Interviewer: A tryptophan on a strand of our target, a GCN5 family acetyltransferase from Micrococcaceae, lies against a loop of this 71-residue minibinder.

The target sequence is: MCPSEPTAPSSPAPLAGRVELLDVTEEILEKLLDVALTDAAADDVTPPLGASAGWNQERISWFRNYHRAAAAGLDGPAAEKSWAVSCGGRLAGSIRLKCTGTEPSGMPALETGLWLGRSFRGRGIGREALKLVSAVASAVGAAVLQAETTAGNTAAQALLRSAGAELAGDGVITPLTARITL

The starting binder is: DLIDRIVTARLRARGIEVPDDPSPEYREIRRIMRDYFRRRLANPDDLSFDSPGADYLYEKLRRYLAEQAAQ

Structure prediction before any mutation:
């Protein structure tokens, strides 16, 4: 059984370059942190650590520790894998998969999340990254990929819908839960 | 009191009841959660989803309550 079943695996991006998912090595980690610090809101990237809404040393430390732990992958102790999203050789953000449990069928229950630097939004990069991570989720046996967003995050909603997600919830008291059938 | 409803709903979904006499640590974690959700609801322009924010705080509170029960 060949894991490269699709013979035409990707459409050309209509953008500045090809979107790829890169393992977060130590070198990639530091470059990705630089993108996060200069081109992303701290709340999109890290927990609300420290005394401020902005970037601080606690959030930076968490960022490094998180990606180092997630480098072990879905079978590792964090049950999570993160990637850097590359577009045309430039790091644009990060996407992740987290195993949250096992479905009654025996299939893994997976959630995904992403952030993109402000300079890389509105260019189709998120859609391509989500397609790539969905293929990974399917390859490990998941039937559904889940994500959460809010009623006010219309860009995330549009992205998830473009991937075929069904959204449920009020998005205010309860999160909007997206389910992508794989 | 929309933000309080959000925080309470998230805690209940995770099996955490609001204590009758909340400790200072519970109050501080809850304050951070309230501020975080307020910022997230007010800032719809950022492209991100499934942020690690509230889950980290939820697990911190769960661990604190488990330690209190063990004393």
């Amino acid at each position: 059984m060949c894991p490269s079943e699709p013979t035409a695996p990707s459409s050309p991006a209509p953008l500045a370059g090809r979107v790829e998912l890169l393992d977060v090595t130590e070198e990639i980690l530091e470059k990705l942190l630089d993108v996060a610090l200069t081109d992303a809101a701290a709340d999109d990237v890290t927990p609300p650590l420290g005394a401020s809404a902005g970037w601080n040393q606690e959030r930076i430390s968490w960022f490094r520790n998180y990606h180092r732990a997630a480098a072990a992958g879905l079978d590792g102790p964090a049950a999570e894998k993160s990637w850097a999203v590359s577009c045309g050789g430039r790091l644009a953000g990060s996407i992740r998969l987290k195993c949250t449990g096992t479905e009654p069928s025996g299939m893994p229950a997976l959630e995904t999340g992403l952030w993109l630097g402000r300079s890389f939004r509105g260019r189709g990069i998120g859609r391509e990254a989500l397609k790539l991570v969905s293929a990974v989720a399917s390859a490990v046996g998941a039937a559904v990929l889940q994500a959460e967003t809010t009623a006010g995050n219309t860009a995330a909603q549009a992205l998830l819908r473009s991937a075929g997600a069904e959204l449920a919830g009020d998005g205010v008291i309860t999160p909007l839960t997206a389910r992508i059938t794989l | 009191d929309l933000i309080d409803r959000i925080v309470t709903a998230r805690l209940r979904a995770r099996g955490i009841e609001v204590p009758d006499d909340p400790s200072p640590e519970y109050r501080e974690i809850r304050r951070i959660m309230r501020d975080y959700f307020r910022r997230r609801l007010a800032n719809p322009d950022d492209l991100s989803f499934d942020s690690p924010g509230a889950d980290y705080l939820y697990e911190k509170l769960r661990r604190y309550l488990a330690e209190q029960a063990a004393q």

How is each mutant judged?

Designer: All structures and outcomes come from computational prediction, with nothing measured in a lab. Each mutant is compared with the baseline, the best design so far.

Interviewer: In the binder's first helix, Ile6 rests against target Val172 and Ile173. What verdict would you give p.Ile6Val?

Designer: Favourable; predicted binding goes up, and this becomes the baseline. Val6 keeps the contact with target Ile173. A shorter side chain that still branches close to the backbone may fit this target loop more comfortably.

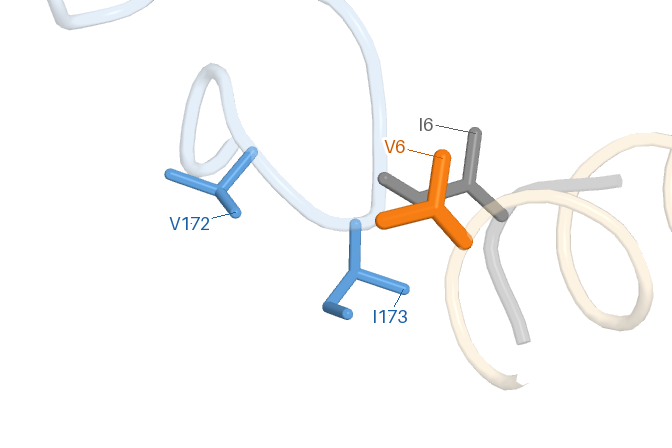
The edit p.Ile6Val beside target Val172 and Ile173, with the old side chain gray, the new one orange and target residues blue. These views use one predicted model apiece and draw its polar contacts as dashes; a bond that most other predictions lack is treated as absent in the text.

Interviewer: Binder Asp55, in the third helix, forms a salt bridge with target Lys98 but lies near the like-charged Glu111. Does p.Asp55Glu reduce the binder's hold?

Designer: No, the predicted hold is about the same, so Asp55 stays. Glu55 makes no consistent target contact. Losing an attraction and a repulsion together may roughly cancel out.

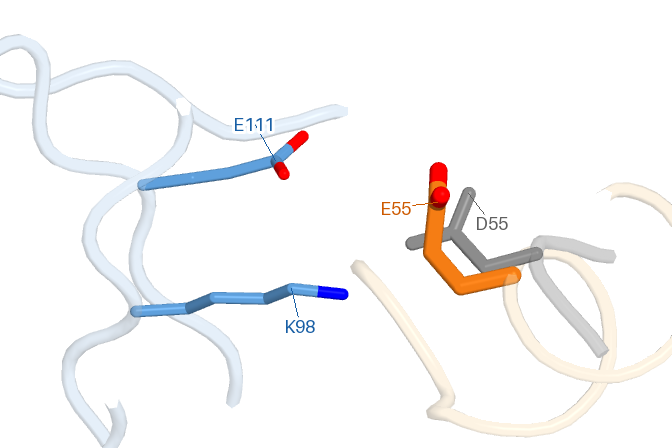
The edit p.Asp55Glu with target Lys98 and Glu111.

Interviewer: Phe49, in the binder's loop, nestles among target Thr112, Gly113, Leu114, Ala147, Ala156 and Leu160. How does p.Phe49Tyr affect recognition of the target?

Designer: Predicted recognition looks essentially the same, and Phe49 stays. Tyr49 preserves the backbone hydrogen bond to target Leu114 and most of the packing, trading Ala156 for Leu159. The pocket seems to accept either ring.

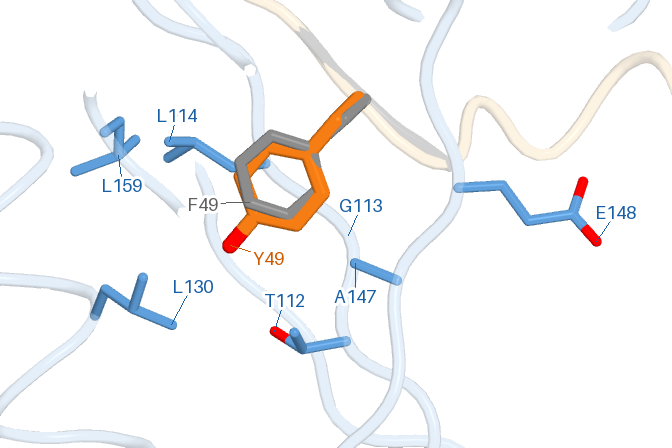
The edit p.Phe49Tyr among target Thr112, Gly113, Leu114, Ala147 and Leu159.

Interviewer: Binder Val6 touches target Ile173. Sort p.Val6Leu into one of three bins: stronger binder, weaker binder or no change.

Designer: Weaker binder, by prediction, so Val6 remains. Leu6 meets target Val172 instead of Ile173, and among other shifts, binder Arg10 loses its hydrogen bond to the Val172 backbone. Branching farther along the side chain may unsettle the fit against this loop.

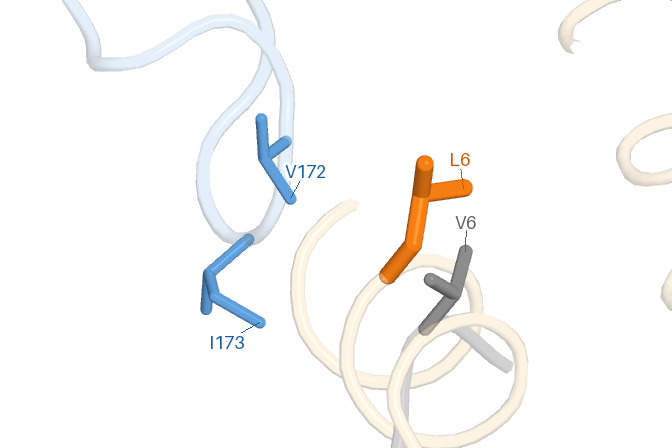
The edit p.Val6Leu with target Val172 and Ile173.

Interviewer: Leu41, in the binder's second helix, lies against target Thr150. What is the verdict on p.Leu41Ile?

Designer: Neutral; computed binding is flat, and the baseline stands. Ile41 only grazes target Val172, and binder Arg10 again loses its bond to that residue's backbone. That loss alone therefore seems insufficient to explain the previous mutant's result.

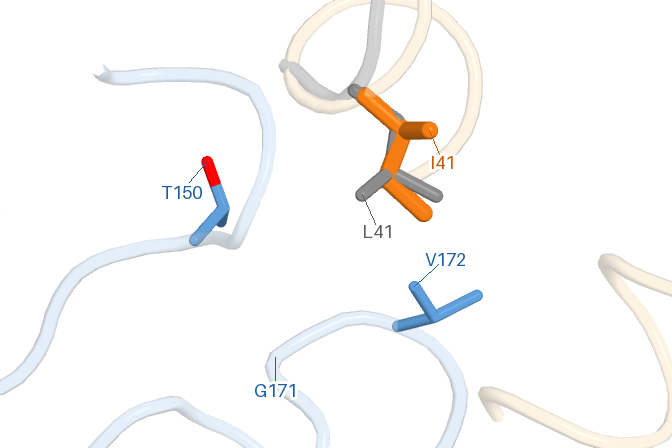
The edit p.Leu41Ile near target Thr150, Gly171 and Val172.

Interviewer: Arg5, in the binder's first helix, leans on target Ile173. Does p.Arg5Ile loosen the hold?

Designer: No, the modelled hold is essentially unaffected, and Arg5 stays. Ile5 also meets target Ile173, while binder Val6 gains contact with target Val172 and binder Leu47 with target Leu159. Position 5 probably offers a surface for packing, with little need for charge.

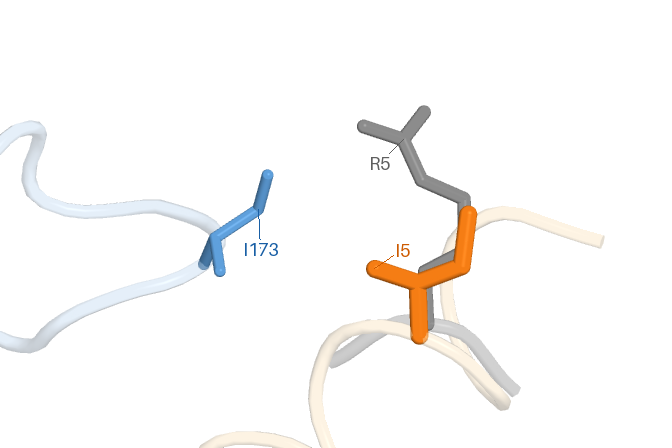
The edit p.Arg5Ile beside target Ile173.

Interviewer: Binder Phe49 fills its pocket and pairs its backbone with target Leu114. What does p.Phe49Ser do to recognition?

Designer: Recognition suffers in the prediction, so Phe49 is kept. Ser49 merely brushes target Asp44, the pocket contacts and backbone bond vanish, and nearby binder residues change partners. Since tyrosine is tolerated, a large ring probably anchors this loop.

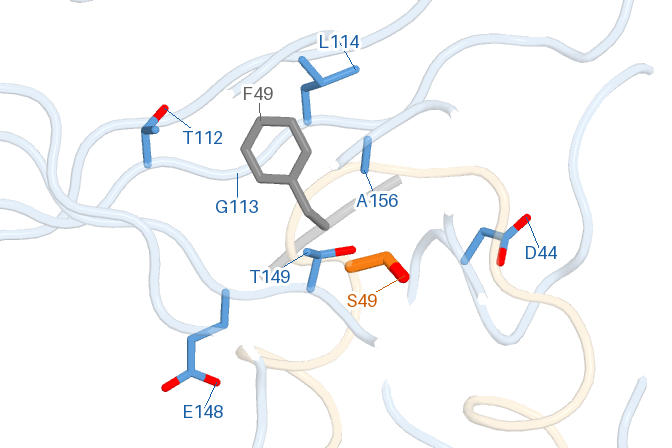
The edit p.Phe49Ser with target Asp44, Thr112, Gly113, Leu114 and Ala156.

Interviewer: Gly53, in the binder's third helix, hardly reaches target Pro47 and Pro48. Is p.Gly53Trp stronger, weaker or no change?

Designer: A weaker binder is predicted, and Gly53 stays. Trp53 hydrogen-bonds to the backbone of target Asp44 and contacts Asp44 through Pro47, plus Trp62. However, binder Asp50 loses contact with target Arg96 and Thr112. The bulky ring may win its contacts by displacing the binder's loop.

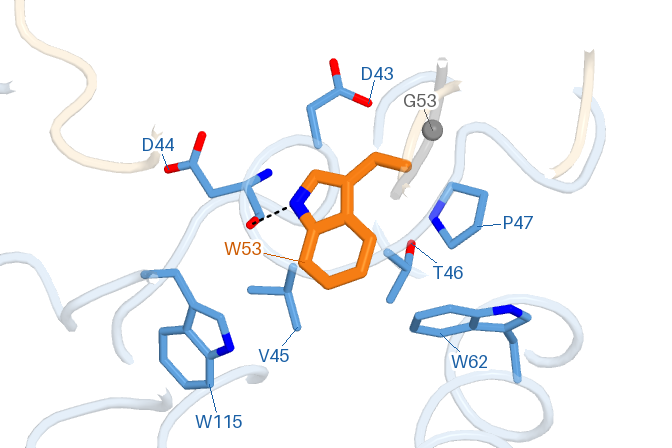
The edit p.Gly53Trp with target Asp44, Val45, Thr46, Pro47 and Trp62.

Interviewer: Ser48, in the binder's loop, hydrogen-bonds to target Asp44 and sits against that strand tryptophan, Trp115. Your verdict on p.Ser48Ala?

Designer: Favourable; predicted binding rises, and Ala48 joins the baseline. It gives up the hydroxyl's bond but retains the packing and a backbone bond to target Asn153. Binder Ser51 switches its hydrogen bond from the backbone of target Asp43 to that of Asp44. A plain methyl group may let the loop settle better.

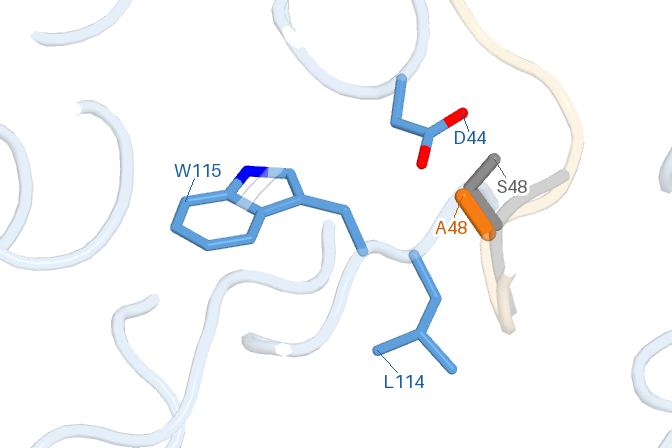
The edit p.Ser48Ala with target Asp44, Leu114 and Trp115.

Interviewer: In the same binder loop, Asp46 forms a salt bridge with target Arg121, close to the negative charge of target Asp44. Does p.Asp46Thr reduce the hold?

Designer: Yes, the predicted hold is reduced, so Asp46 remains. Thr46 hydrogen-bonds to target Asp44, but the salt bridge goes, and binder Ser51 lets go of Asp44. Those losses apparently outweigh any relief from repulsion.

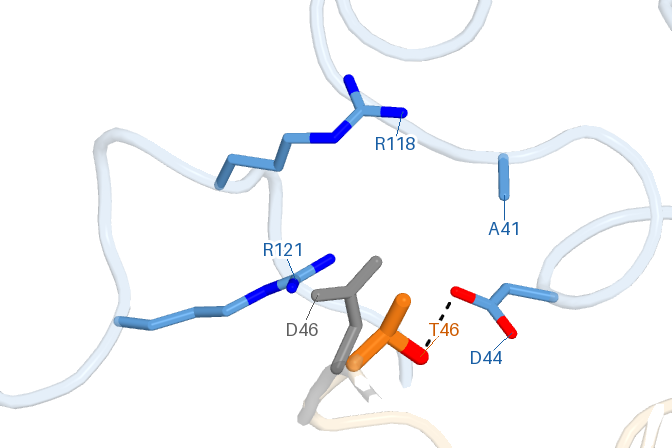
The edit p.Asp46Thr with target Ala41, Asp44, Arg118 and Arg121.

Interviewer: Arg10, in the binder's first helix, hydrogen-bonds to the backbone of target Val172 and Ile173 and touches Pro175. Help me understand the effect of p.Arg10Trp on recognition.

Designer: Predicted recognition suffers severely, and Arg10 stays. Trp10 still touches target Pro175 but makes none of those bonds, and contacts from binder Asp50 and Ser51 also slip. Arginine's long reach and hydrogen-bond donors probably secure the target loop in a way a rigid ring cannot.

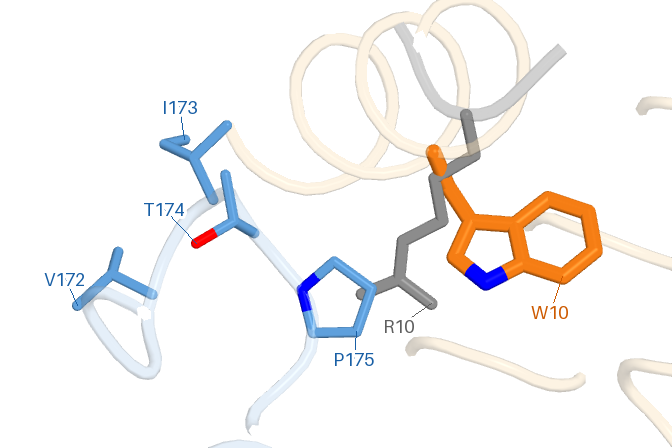
The edit p.Arg10Trp along target Val172, Ile173, Thr174 and Pro175.

Interviewer: Next door, binder Ala9 just skims target Ile173. Which bin for p.Ala9Ser: stronger, weaker or no change?

Designer: Weaker, as modelled, so Ala9 is retained. Ser9 touches target Ile173 and hydrogen-bonds to its backbone, while binder Ser51 loses its bond to target Asp44. The new bond may not repay the cost of stripping water from a hydroxyl.

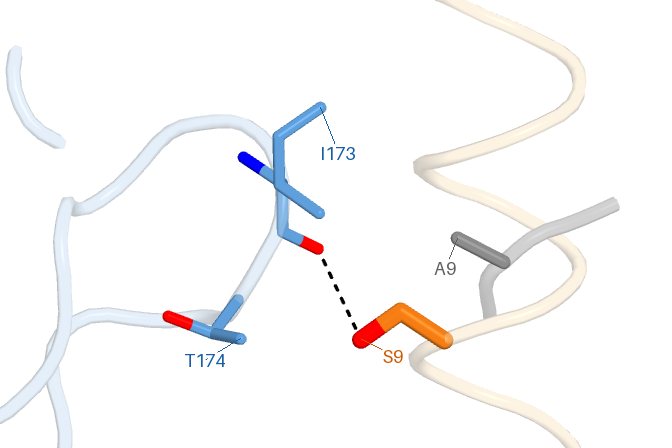
The edit p.Ala9Ser beside target Ile173 and Thr174.

Interviewer: Back at binder Val6, which rests on target Ile173, what verdict does p.Val6Met get?

Designer: Unfavourable; computed binding goes down, and Val6 stays. Like leucine, Met6 contacts target Val172 in place of Ile173. Valine and isoleucine both branch at the first side-chain carbon and both reach Ile173, so the site seems to prefer that shape in its more compact form.

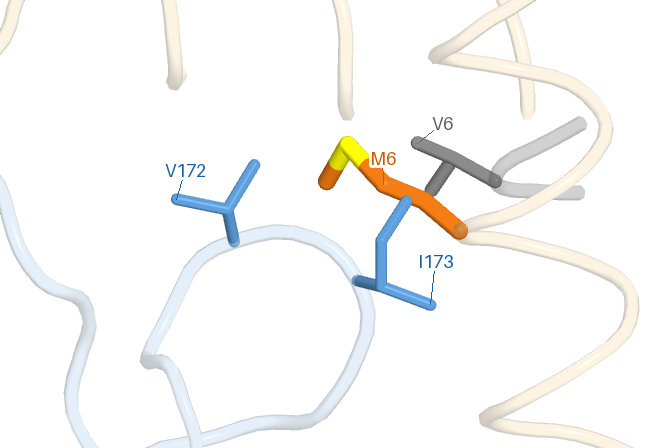
The edit p.Val6Met with target Val172 and Ile173.

Interviewer: Tyr36, in the binder's second helix, lies against target Asp43 and Pro48. Does p.Tyr36Trp weaken the hold?

Designer: Yes, the expected hold is weaker, so Tyr36 remains. Trp36 touches the same residues, but binder Ser51 loses its contacts with target Asp44. The larger ring may nudge the binder's loop, though its own contacts do not explain the drop.

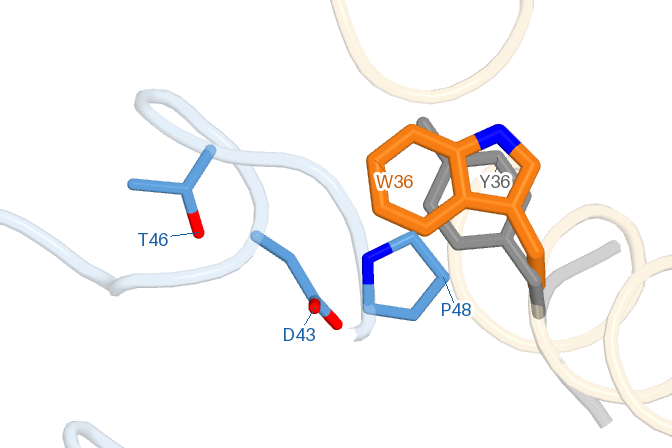
The edit p.Tyr36Trp with target Asp43, Thr46 and Pro48.

Interviewer: Asp50, in the binder's loop, forms a salt bridge with target Arg96, bonds to the Glu148 backbone and presses against Thr112 and the like-charged Glu111. How does p.Asp50Ser affect recognition?

Designer: Predicted recognition improves, and Ser50 enters the baseline. The salt bridge goes, but hydrogen bonds with target Arg96 and Glu148 persist, and another forms to the Thr112 backbone. A small, neutral donor probably suits these strands better than an acid beside target Glu111.

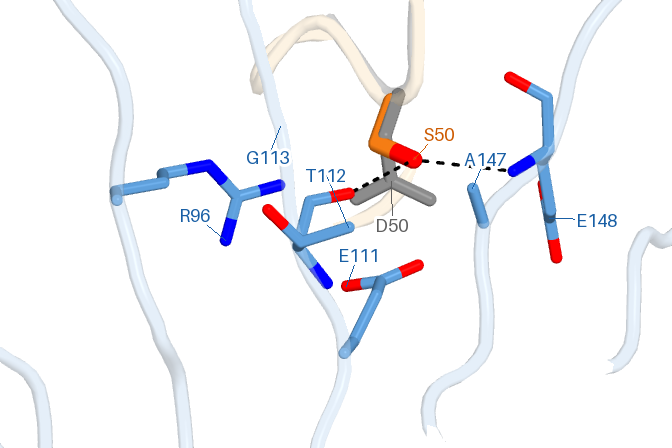
The edit p.Asp50Ser among target Arg96, Glu111, Thr112 and Glu148.

Interviewer: Ile3, in the binder's first helix, has no lasting contact with the target. Would you sort p.Ile3Met as stronger, weaker or no change?

Designer: No change in predicted binding, so Ile3 stays. Met3 does not engage the target either, which probably explains the indifference, although binder Asp46 picks up a contact with target Asp44.

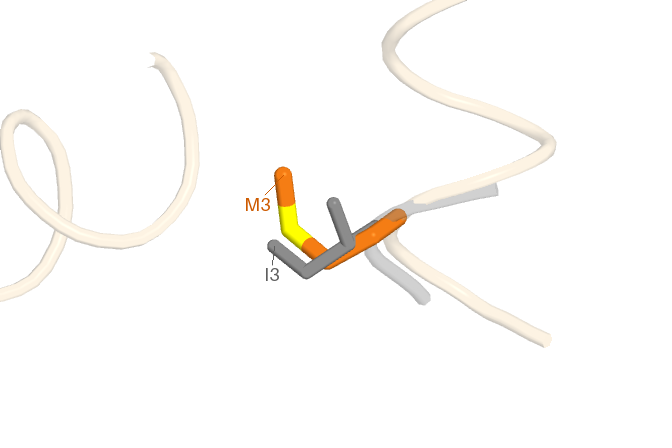
The edit p.Ile3Met, with no target residue near enough to be drawn.

Interviewer: Leu57, in the binder's third helix, sits on target Pro48. What is your verdict on p.Leu57Ile?

Designer: Unfavourable; predicted binding falls, and Leu57 is kept. Ile57 still meets target Pro48, and binder Ala9 and Leu47 even gain interactions. The contacts leave this result unexplained.

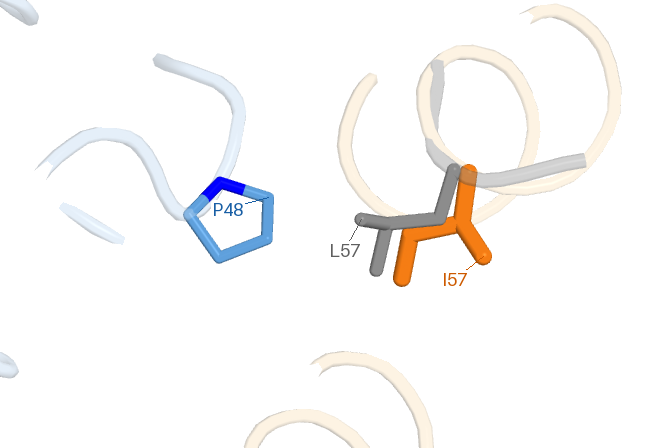
The edit p.Leu57Ile beside target Pro48.

Interviewer: Ala48, in the binder's loop, is tucked against target Asp44 and Trp115. Does p.Ala48Phe reduce the hold?

Designer: Yes, the modelled hold is reduced, so Ala48 stays. Phe48 keeps the same partners, but binder Ser51 parts from target Asp44, and binder Pro52 from target Pro47. With alanine ahead of both serine and phenylalanine, this spot seems to suit something small and nonpolar.

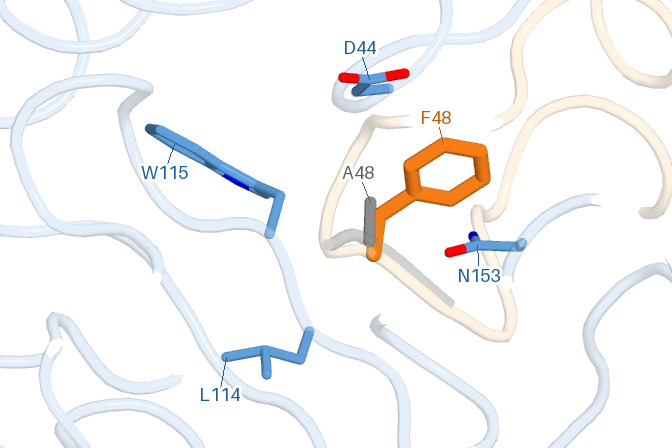
The edit p.Ala48Phe with target Asp44, Leu114, Trp115 and Asn153.

Interviewer: Which design ranks highest overall?

Designer: The one carrying p.Ile6Val + p.Ser48Ala + p.Asp50Ser. It ranks far above the start, with a confidently predicted interface, though whether it really binds is unknown.

Its sequence is: DLIDRVVTARLRARGIEVPDDPSPEYREIRRIMRDYFRRRLANPDDLAFSSPGADYLYEKLRRYLAEQAAQ

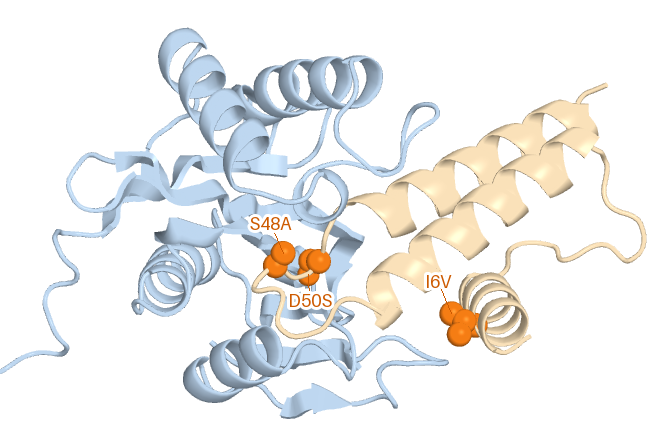
The whole final complex, with the target pale blue, the binder pale orange and side chains that differ from the start as orange spheres.

Interviewer: What does this target want from a binder?

Designer: The predictions favour a binder loop lying closely along the target's strands. An aromatic ring at position 49, phenylalanine or tyrosine, fills the pocket by target Leu114. Small residues flank it: alanine at 48 against target Trp115, and neutral serine at 50 beside target Glu111. Aspartate at 46 pairs with target Arg121.

In the binder's first helix, they favour arginine at 10 to bond with the backbone of target Val172 and Ile173, supported by compact valine at 6 and alanine at 9. Around target Pro48, they prefer binder Tyr36, Gly53 and Leu57, though each is compared with just one alternative. Binder positions 3, 5, 41 and 55 tolerate the edits tried.

They argue most strongly against trading binder Arg10 for tryptophan. They also disfavour emptying the aromatic pocket, putting leucine or methionine at 6, and adding bulk at 36, 48 or 53. An extra contact can come with weaker predicted binding, often when the binder's loop loses contacts elsewhere.